Client: My target is a DUF5615 domain-containing protein from Bacteria division WOR-3: MKINIGYLEGTDPLILSRCAALGINTIPLSNGWDNHGKYIGLLSKTDNVSLVIAYLHKLIAPPEMETKPGDFLNACKIHRIPVLVICHEKMIAQAKKKLSGVKAKLYWVTPATFFDTVMKILKMK

My starting antibody Fv, numbered sequentially along each chain, is: VH: DVKLVESGGGLVKLGGSLKLSCAASGFILNHYKMSWVRQTPEKRLELVAVILPLGVGTYYPDTVKGRFTISRDNAQNTLYLQMSSLKSEDTALYYCARTDGQLLGAMDYWGQGTTLTVSS VL: DVVMTQTPLSLPVSLGDQASISCRSSQSVLGDGGNNYLHWYLQKPGQSPKLLIYKASTRFSGVPDRFSGSGSGTDFTLKISRVEAEDLGVYFCSQNKNGRATFGGGTKLEIK

The predicted pose of the binder on its target:
């Protein structure tokens, strides 16, 4: 069976290429205000998504949208889909504050630690 | 069968208000990004409002921001555009359209449109 | 915002001719996955716009194979291999990369 990873807009193409080389499907998802793919808030079990990857700034709603950080990650909470949040090392503490109300399982990574963490979460060697 | 039907257009005086409706069938309106697009007398197409799936956000261009409000009624599967402080440049044929992020933002279904005319 | 420029504004043809319509965007509409956020619509006389081609080159359901789209980044072309009477109307290109859709000015395909 192939593993499916959801990704938000702006994900490094090299990351996507490495996933493809390992037989991992990558599925584009939308954060709502772009048109990158299926809206992340509409994910369900039938989508068979094991992990979502996103840069921090794609998880923060624009000011004109009256949303809380947890509003569009609620589907990930309900379906137990972990979210791998990519941000600069010095920004992790601030990012944890901005996402403190989010009940979905979050993993915090830099670009350097990203792929090892993906492999750990997916239990791949 | 996806279908969109606009209604509520008419003749309105400068500074007036009007509410447009868009009845949707064949899909769950709340699960899609929906847009209002207008076609001016010069036949130009202009986006005027967007509502995100599950109602989590809206967008308006500066030309209508503060004067137009997009909303939906999920029980009636109906989209609305409330317009106020109407100007002559708001005269247009107004369409509702379904936007599909899996088609990279293509508007795959449009209604027939409803006409707003703003007179002095 | 992204300005969409279409040429020509009017394209007179005879039935059976090939037709070609150009669309240029002021910014690249190429996405991270290699697909373009560029779409074509046809508005037949007295009708609303209908989706014809999405992602620059993919025909929407029910669109005949005489329609083809090509291009990437900022330059796009729509071709009709043999124009039929049902193809007459106004063609619009559009981008929707950032959720703020913009449209070209349209190209009217009409009989000579």
């Amino acid at each position: 069976m192939k593993i499916n990873i959801g990704y938000l807009e702006g994900t490094d193409p090299l990351i996507l290429s490495r996933c493809a080389a390992l037989g991992i499907n990558t599925i584009p998802l939308s954060n709502g205000w772009d048109n990158h793919g299926k809206y992340i808030g509409l994910l369900s079990k039938t989508d068979n998504v094991s992990l979502v990857i996103a840069y921090l700034h794609k998880l923060i709603a624009p000011p004109e949208m009256e949303t809380k950080p947890g509003d569009f990650l609620n589907a990930c909470k309900i379906h137990r889909i972990p979210v791998l949040v990519i941000c600069h090392e010095k920004m992790i503490a601030q990012a944890k504050k901005k996402l403190s109300g989010v009940k979905a399982k979050l993993y915090w990574v830099t670009p350097a630690t990203f792929f090892d963490t993906v492999m750990k979460i997916l239990k791949m060697k | 069968d996806v279908k969109l039907v606009e209604s509520g257009g008419g003749l309105v005086k400068l500074g007036g208000s009007l509410k447009l409706s868009c009845a949707a069938s064949g899909f769950i309106l709340n699960h899609y990004k929906m847009s209002w697009v207008r076609q001016t007398p010069e036949k130009r197409l202009e986006l005027v409002a967007v509502i995100l799936p599950l109602g989590v956000g809206t967008y308006y261009p500066d030309t209508v921001k503060g004067r137009f409000t997009i909303s939906r009624d999920n029980a009636q599967n109906t989209l609305y555009l409330q317009m106020s402080s109407l100007k002559s440049e708001d005269t247009a044929l107004y369409y509702c359209a379904r936007t599909d992020g899996q088609l990279l933002g293509a508007m795959d279904y449009w209604g027939q449109g409803t006409t707003l005319t703003v007179s002095s | 915002d992204v300005v969409m420029t279409q040429t020509p504004l009017s394209l007179p043809v005879s039935l059976g001719d090939q037709a070609s319509i150009s669309c240029r965007s002021s910014q690249s509409v190429l996405g991270d996955g290699g697909n373009n956020y560029l779409h074509w619509y046809l508005q037949k006389p007295g009708q609303s716009p209908k989706l014809l081609i999405y992602k620059a080159s993919t025909r929407f359901s029910g669109v005949p194979d005489r329609f083809s789209g090509s291009g990437s980044g900022t330059d796009f072309t729509l071709k009709i291999s043999r124009v039929e009477a049902e193809d007459l109307g106004v063609y619009f290109c559009s981008q929707n990369k950032n959720g703020r859709a913009t449209f070209g000015g349209g190209t009217k395909l009409e009989i000579k």

Where is the site?

Consultant: Mostly on target loops: E9 to T11, G32 to Y39, and P62 with E64 to T67, plus helical G41 and L42. Every structure and binding effect here is a prediction, not an experimental finding.

Client: Is heavy-chain G101Y, in CDR-H3, likely to hurt the interaction?

Consultant: No, it probably stays the same. Tyrosine lies against target G37 and K38 but gives up glycine's backbone hydrogen bond to G37, apparently an even trade. We keep glycine.

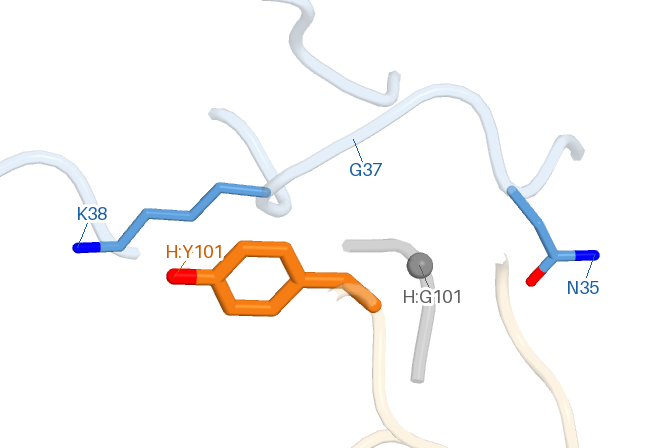
Heavy-chain G101Y near target N35, G37 and K38, with the old side chain gray, the new orange and the target blue. Only one of the repeated predictions is pictured each time, with dashes for its possible hydrogen bonds; a bond that most other predictions lack is treated as absent in the text.

Client: Do heavy-chain H31M and L52Y together make a worse binder?

Consultant: Yes, far worse by prediction. H31 in CDR-H1 rests on target L42, and L52 in CDR-H2 on target G32 and M65. The candidate has no reliable modelled placement, so the cause is unclear.

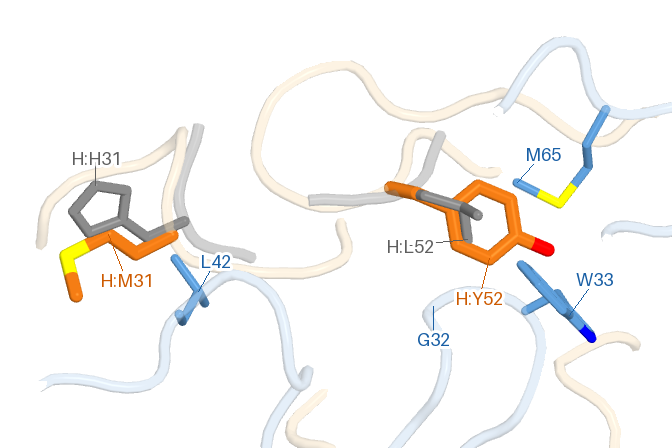
Heavy-chain H31M and L52Y with target G32, W33, L42 and M65.

Client: Up, down or flat after heavy-chain T58N, in CDR-H2?

Consultant: Flat, as modelled. Threonine only grazes target E64 and M65. Asparagine hydrogen-bonds to target E66, but backbone to backbone, which needs no particular side chain. Threonine stays.

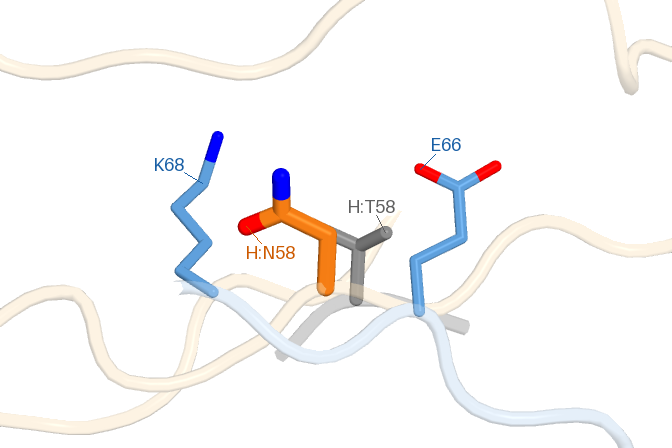
Heavy-chain T58N with target E66 and K68.

Client: Is binding impaired by heavy-chain T58A with G105D?

Consultant: Yes, it is predicted to weaken. Alanine remains peripheral. In CDR-H3, aspartate hydrogen-bonds to target N35, which glycine only brushes, but heavy-chain K33 loses its bonds to target D34 and N35. Aspartate may displace a better partner, though neither edit is isolated.

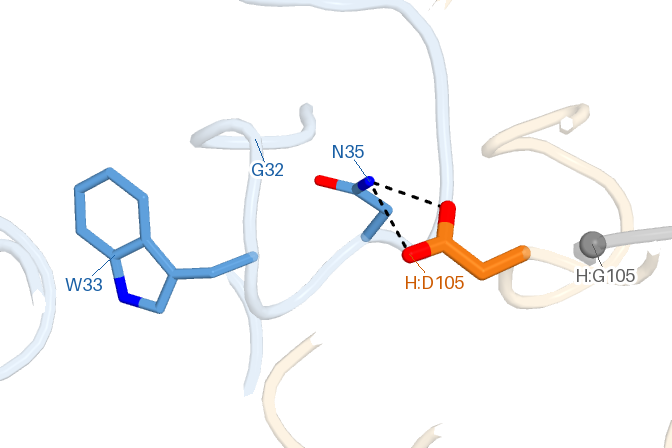
Heavy-chain G105D with target G32, W33 and N35.

Client: Is light-chain G99T, in CDR-L3, likely to hurt?

Consultant: No, it should help. Glycine hardly reaches target W33 and N35, whereas threonine's hydroxyl can bond to the W33 backbone while the residue nestles against target M65. That seems to outweigh contacts lost in CDR-H3. This candidate becomes the current lead.

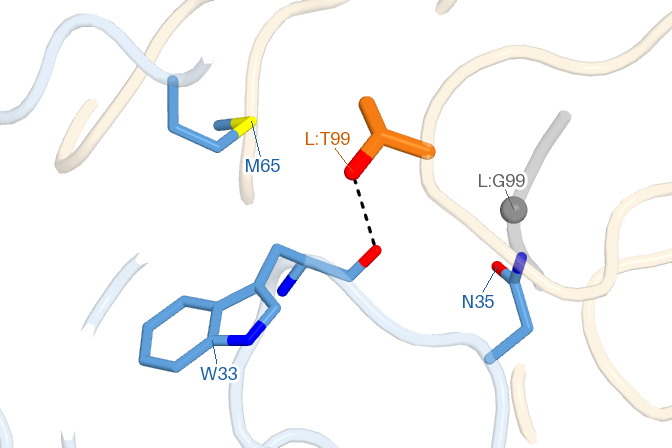
Light-chain G99T with target W33, N35 and M65.

Client: Do heavy-chain L52I and G57L bind worse than the current lead?

Consultant: Yes, predicted binding falls. Isoleucine swaps target M65 for Y39, and leucine presses on target M65 and T67, which glycine only skims. Neighboring heavy-chain V56 and T58 lose backbone bonds to target K68 and E66, suggesting a disturbed CDR-H2.

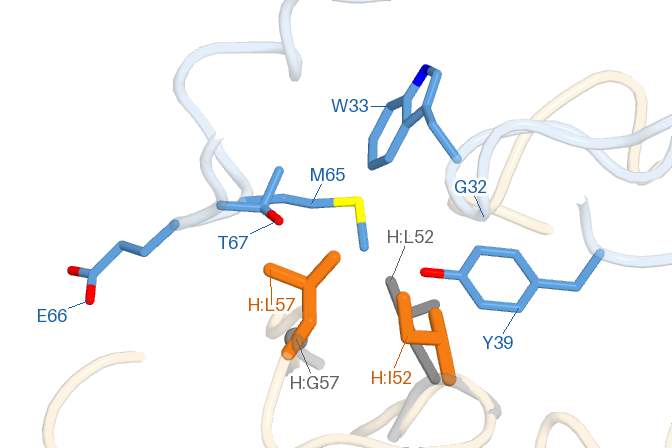
Heavy-chain L52I and G57L with target G32, W33, Y39 and M65 to T67.

Client: Up, down or flat with light-chain Y37F and T99N?

Consultant: Down, in the prediction. Phenylalanine in CDR-L1 keeps contact with target N35 but lacks the hydroxyl that bonds to target E9. Asparagine shifts the hydrogen bond from target W33's backbone to G32's and leaves M65. Either loss could matter.

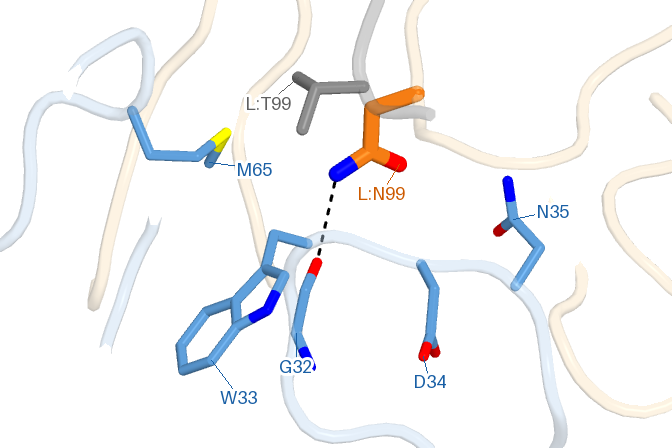
Light-chain T99N with target G32 to N35 and M65.

Client: Is binding impaired by heavy-chain Q102E with light-chain T99G?

Consultant: Yes, that is the expectation. Glutamate reaches target K38, where glutamine has no lasting contact, but forms no salt bridge. Glycine surrenders threonine's hold on target W33 and M65, plausibly undoing the earlier gain.

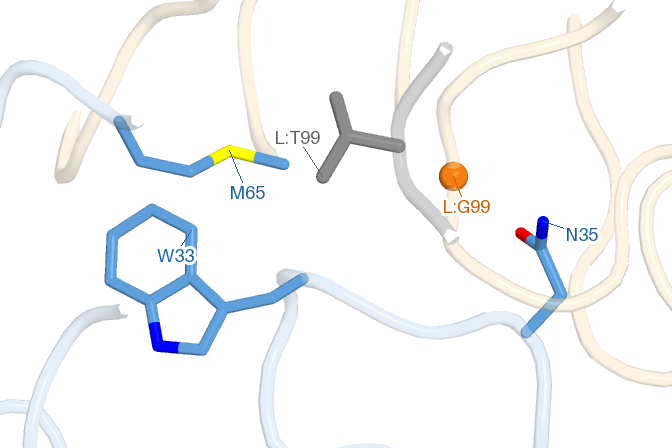
Light-chain T99G with target W33, N35 and M65.

Client: Are heavy-chain G57E and Y59D likely to hurt?

Consultant: Yes, probably severely. Glutamate adds hydrogen bonds to target E66 and T67 but brings its negative charge close to E66. Aspartate abandons tyrosine's contact with target E64 and M65. Acids seem ill suited to this acidic loop.

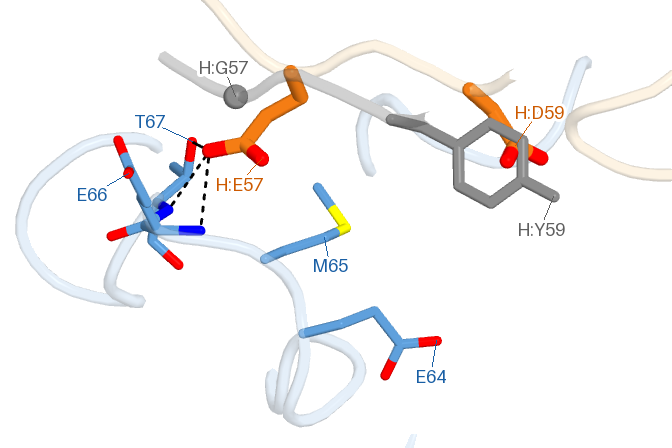
Heavy-chain G57E and Y59D with target E64 to T67.

Client: Does heavy-chain L104Y, in CDR-H3, make a worse binder?

Consultant: No, it should bind about the same. Leucine sits at the fringe of target N35 and H36, and tyrosine merely brushes N35, so the ring finds little to do. Leucine stays.

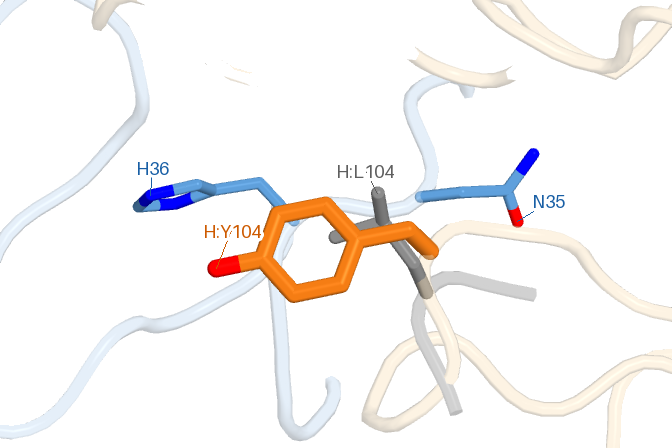
Heavy-chain L104Y with target N35 and H36.

Client: Up, down or flat for heavy-chain V56I, in CDR-H2?

Consultant: Flat, by prediction. Both branched, nonpolar residues lean on target Y39 and bond backbone to backbone with target K68. The current lead is unchanged.

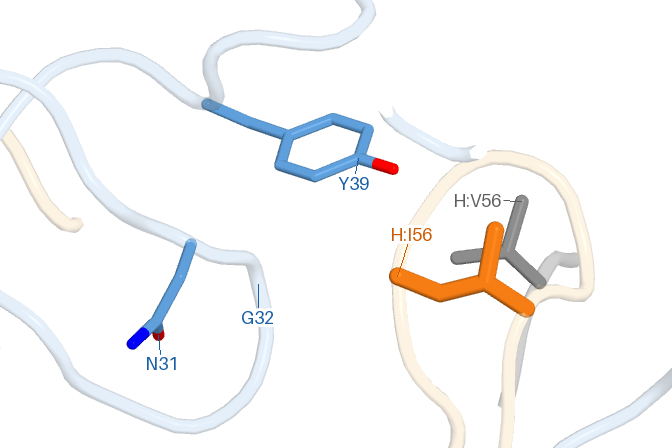
Heavy-chain V56I with target N31, G32 and Y39.

Client: Is binding impaired by heavy-chain K33N with light-chain T99Y?

Consultant: Not at all; it is predicted to improve. In CDR-H1, asparagine gives up lysine's hydrogen bonds to target G32, D34 and N35. Tyrosine loses threonine's bond to the target W33 backbone, but lies against W33 and M65 and hydrogen-bonds to E64. A ring with a polar tip plausibly suits that patch, though the edits can't be credited separately. Both enter the current lead.

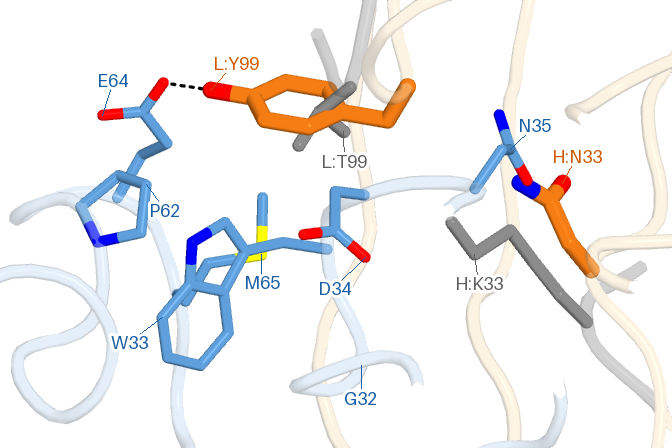
Heavy-chain K33N and light-chain T99Y with target G32 to N35, P62, E64 and M65.

Client: Are heavy-chain G101S and G105T likely to hurt?

Consultant: Yes, probably badly. G101 bonds to the target G37 backbone, and G105 lies just off target N35. With both replaced, no dependable binding arrangement emerges. CDR-H3 may need glycine's compactness or flexibility, but no contacts confirm that.

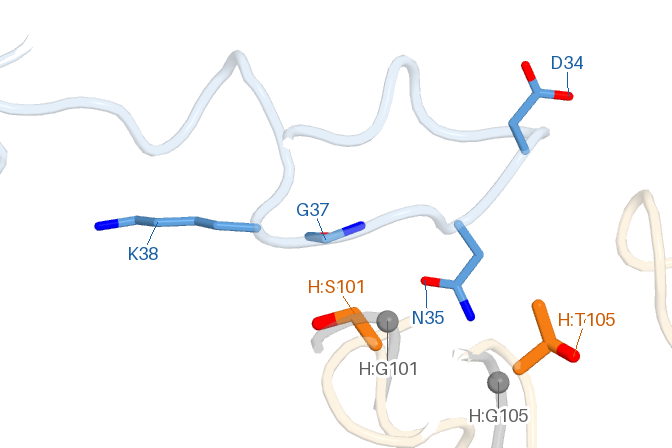
Heavy-chain G101S and G105T with target D34, N35, G37 and K38.

Client: Does light-chain Y37L bind worse than the current lead?

Consultant: Yes, as modelled. Tyrosine rests against target N35, while the shorter leucine holds no lasting contact, suggesting the ring's reach matters. A new salt bridge from light-chain D32 to target K58 doesn't compensate.

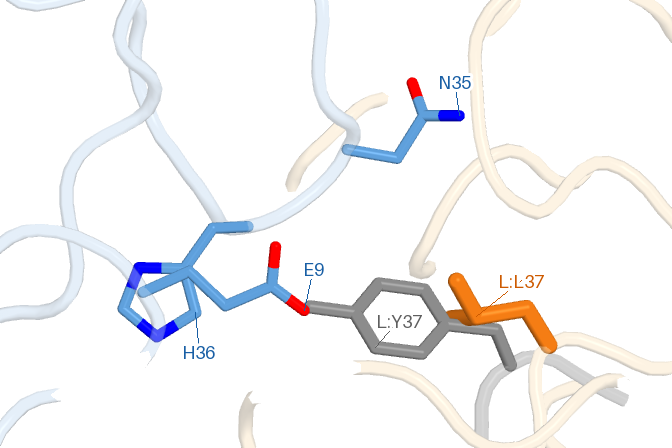
Light-chain Y37L with target E9, N35 and H36.

Client: Up, down or flat after heavy-chain G101H?

Consultant: Down, by prediction. Histidine touches target G37 and bonds to its backbone, replacing glycine's backbone-to-backbone link. Tyrosine is tolerated here in the starting design, so bulk alone is a poor explanation, and the contacts leave the drop unexplained.

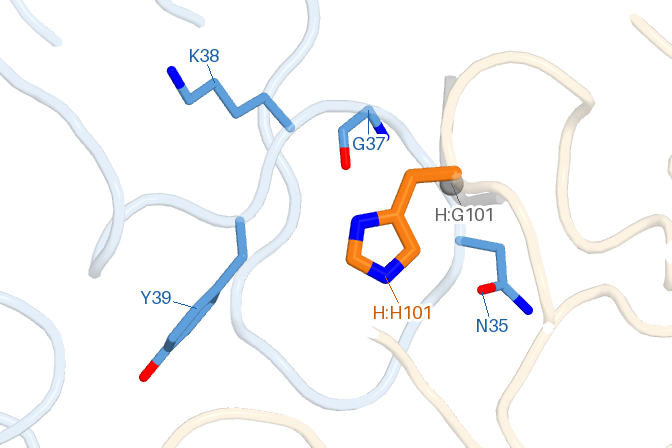
Heavy-chain G101H with target N35 and G37 to Y39.

Client: Is binding impaired by heavy-chain G57H?

Consultant: Yes, it is expected to suffer. Histidine leans on target M65, which glycine scarcely meets, but the antibody shifts and heavy-chain L52 loses target W33 and M65. There seems to be little room here.

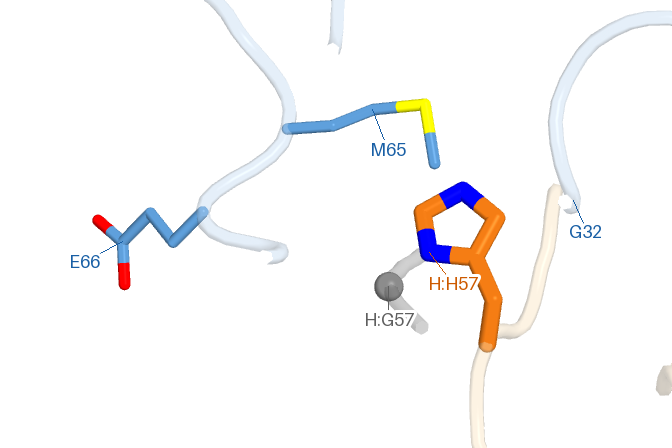
Heavy-chain G57H with target G32, M65 and E66.

Client: Which candidate is best overall?

Consultant: The one carrying heavy-chain K33N and light-chain G99Y relative to the start. It is predicted to bind far better than the starting design, with a confidently modelled interface: VH: DVKLVESGGGLVKLGGSLKLSCAASGFILNHYNMSWVRQTPEKRLELVAVILPLGVGTYYPDTVKGRFTISRDNAQNTLYLQMSSLKSEDTALYYCARTDGQLLGAMDYWGQGTTLTVSS VL: DVVMTQTPLSLPVSLGDQASISCRSSQSVLGDGGNNYLHWYLQKPGQSPKLLIYKASTRFSGVPDRFSGSGSGTDFTLKISRVEAEDLGVYFCSQNKNYRATFGGGTKLEIK

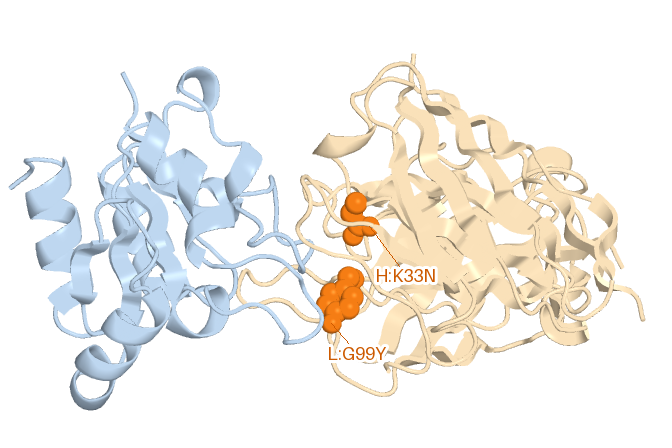
The final complex, target pale blue and binder pale orange, with side chains that differ from the start as orange spheres.

Client: What does this target want from a binder?

Consultant: The predictions favor a side chain at light-chain 99 that covers target M65 and offers a hydroxyl: threonine, or tyrosine alongside heavy-chain N33. Tyrosine also bonds to target E64, which forms a salt bridge with light-chain R100. Target N35 is held by the ring of light-chain Y37 and by hydrogen bonds from light-chain N96 to N98. Nonpolar heavy-chain L52, P53, L54 and V56 cover target W33, Y39, L42 and M65 between them.

The predictions also favor keeping glycine at heavy-chain 57, 101 and 105, although the evidence for 105 comes only from paired edits. They discourage acids facing target E64 to E66, losing the tyrosine at light-chain 37, and added bulk in CDR-H2 that gains a contact at the cost of its neighbors' grip.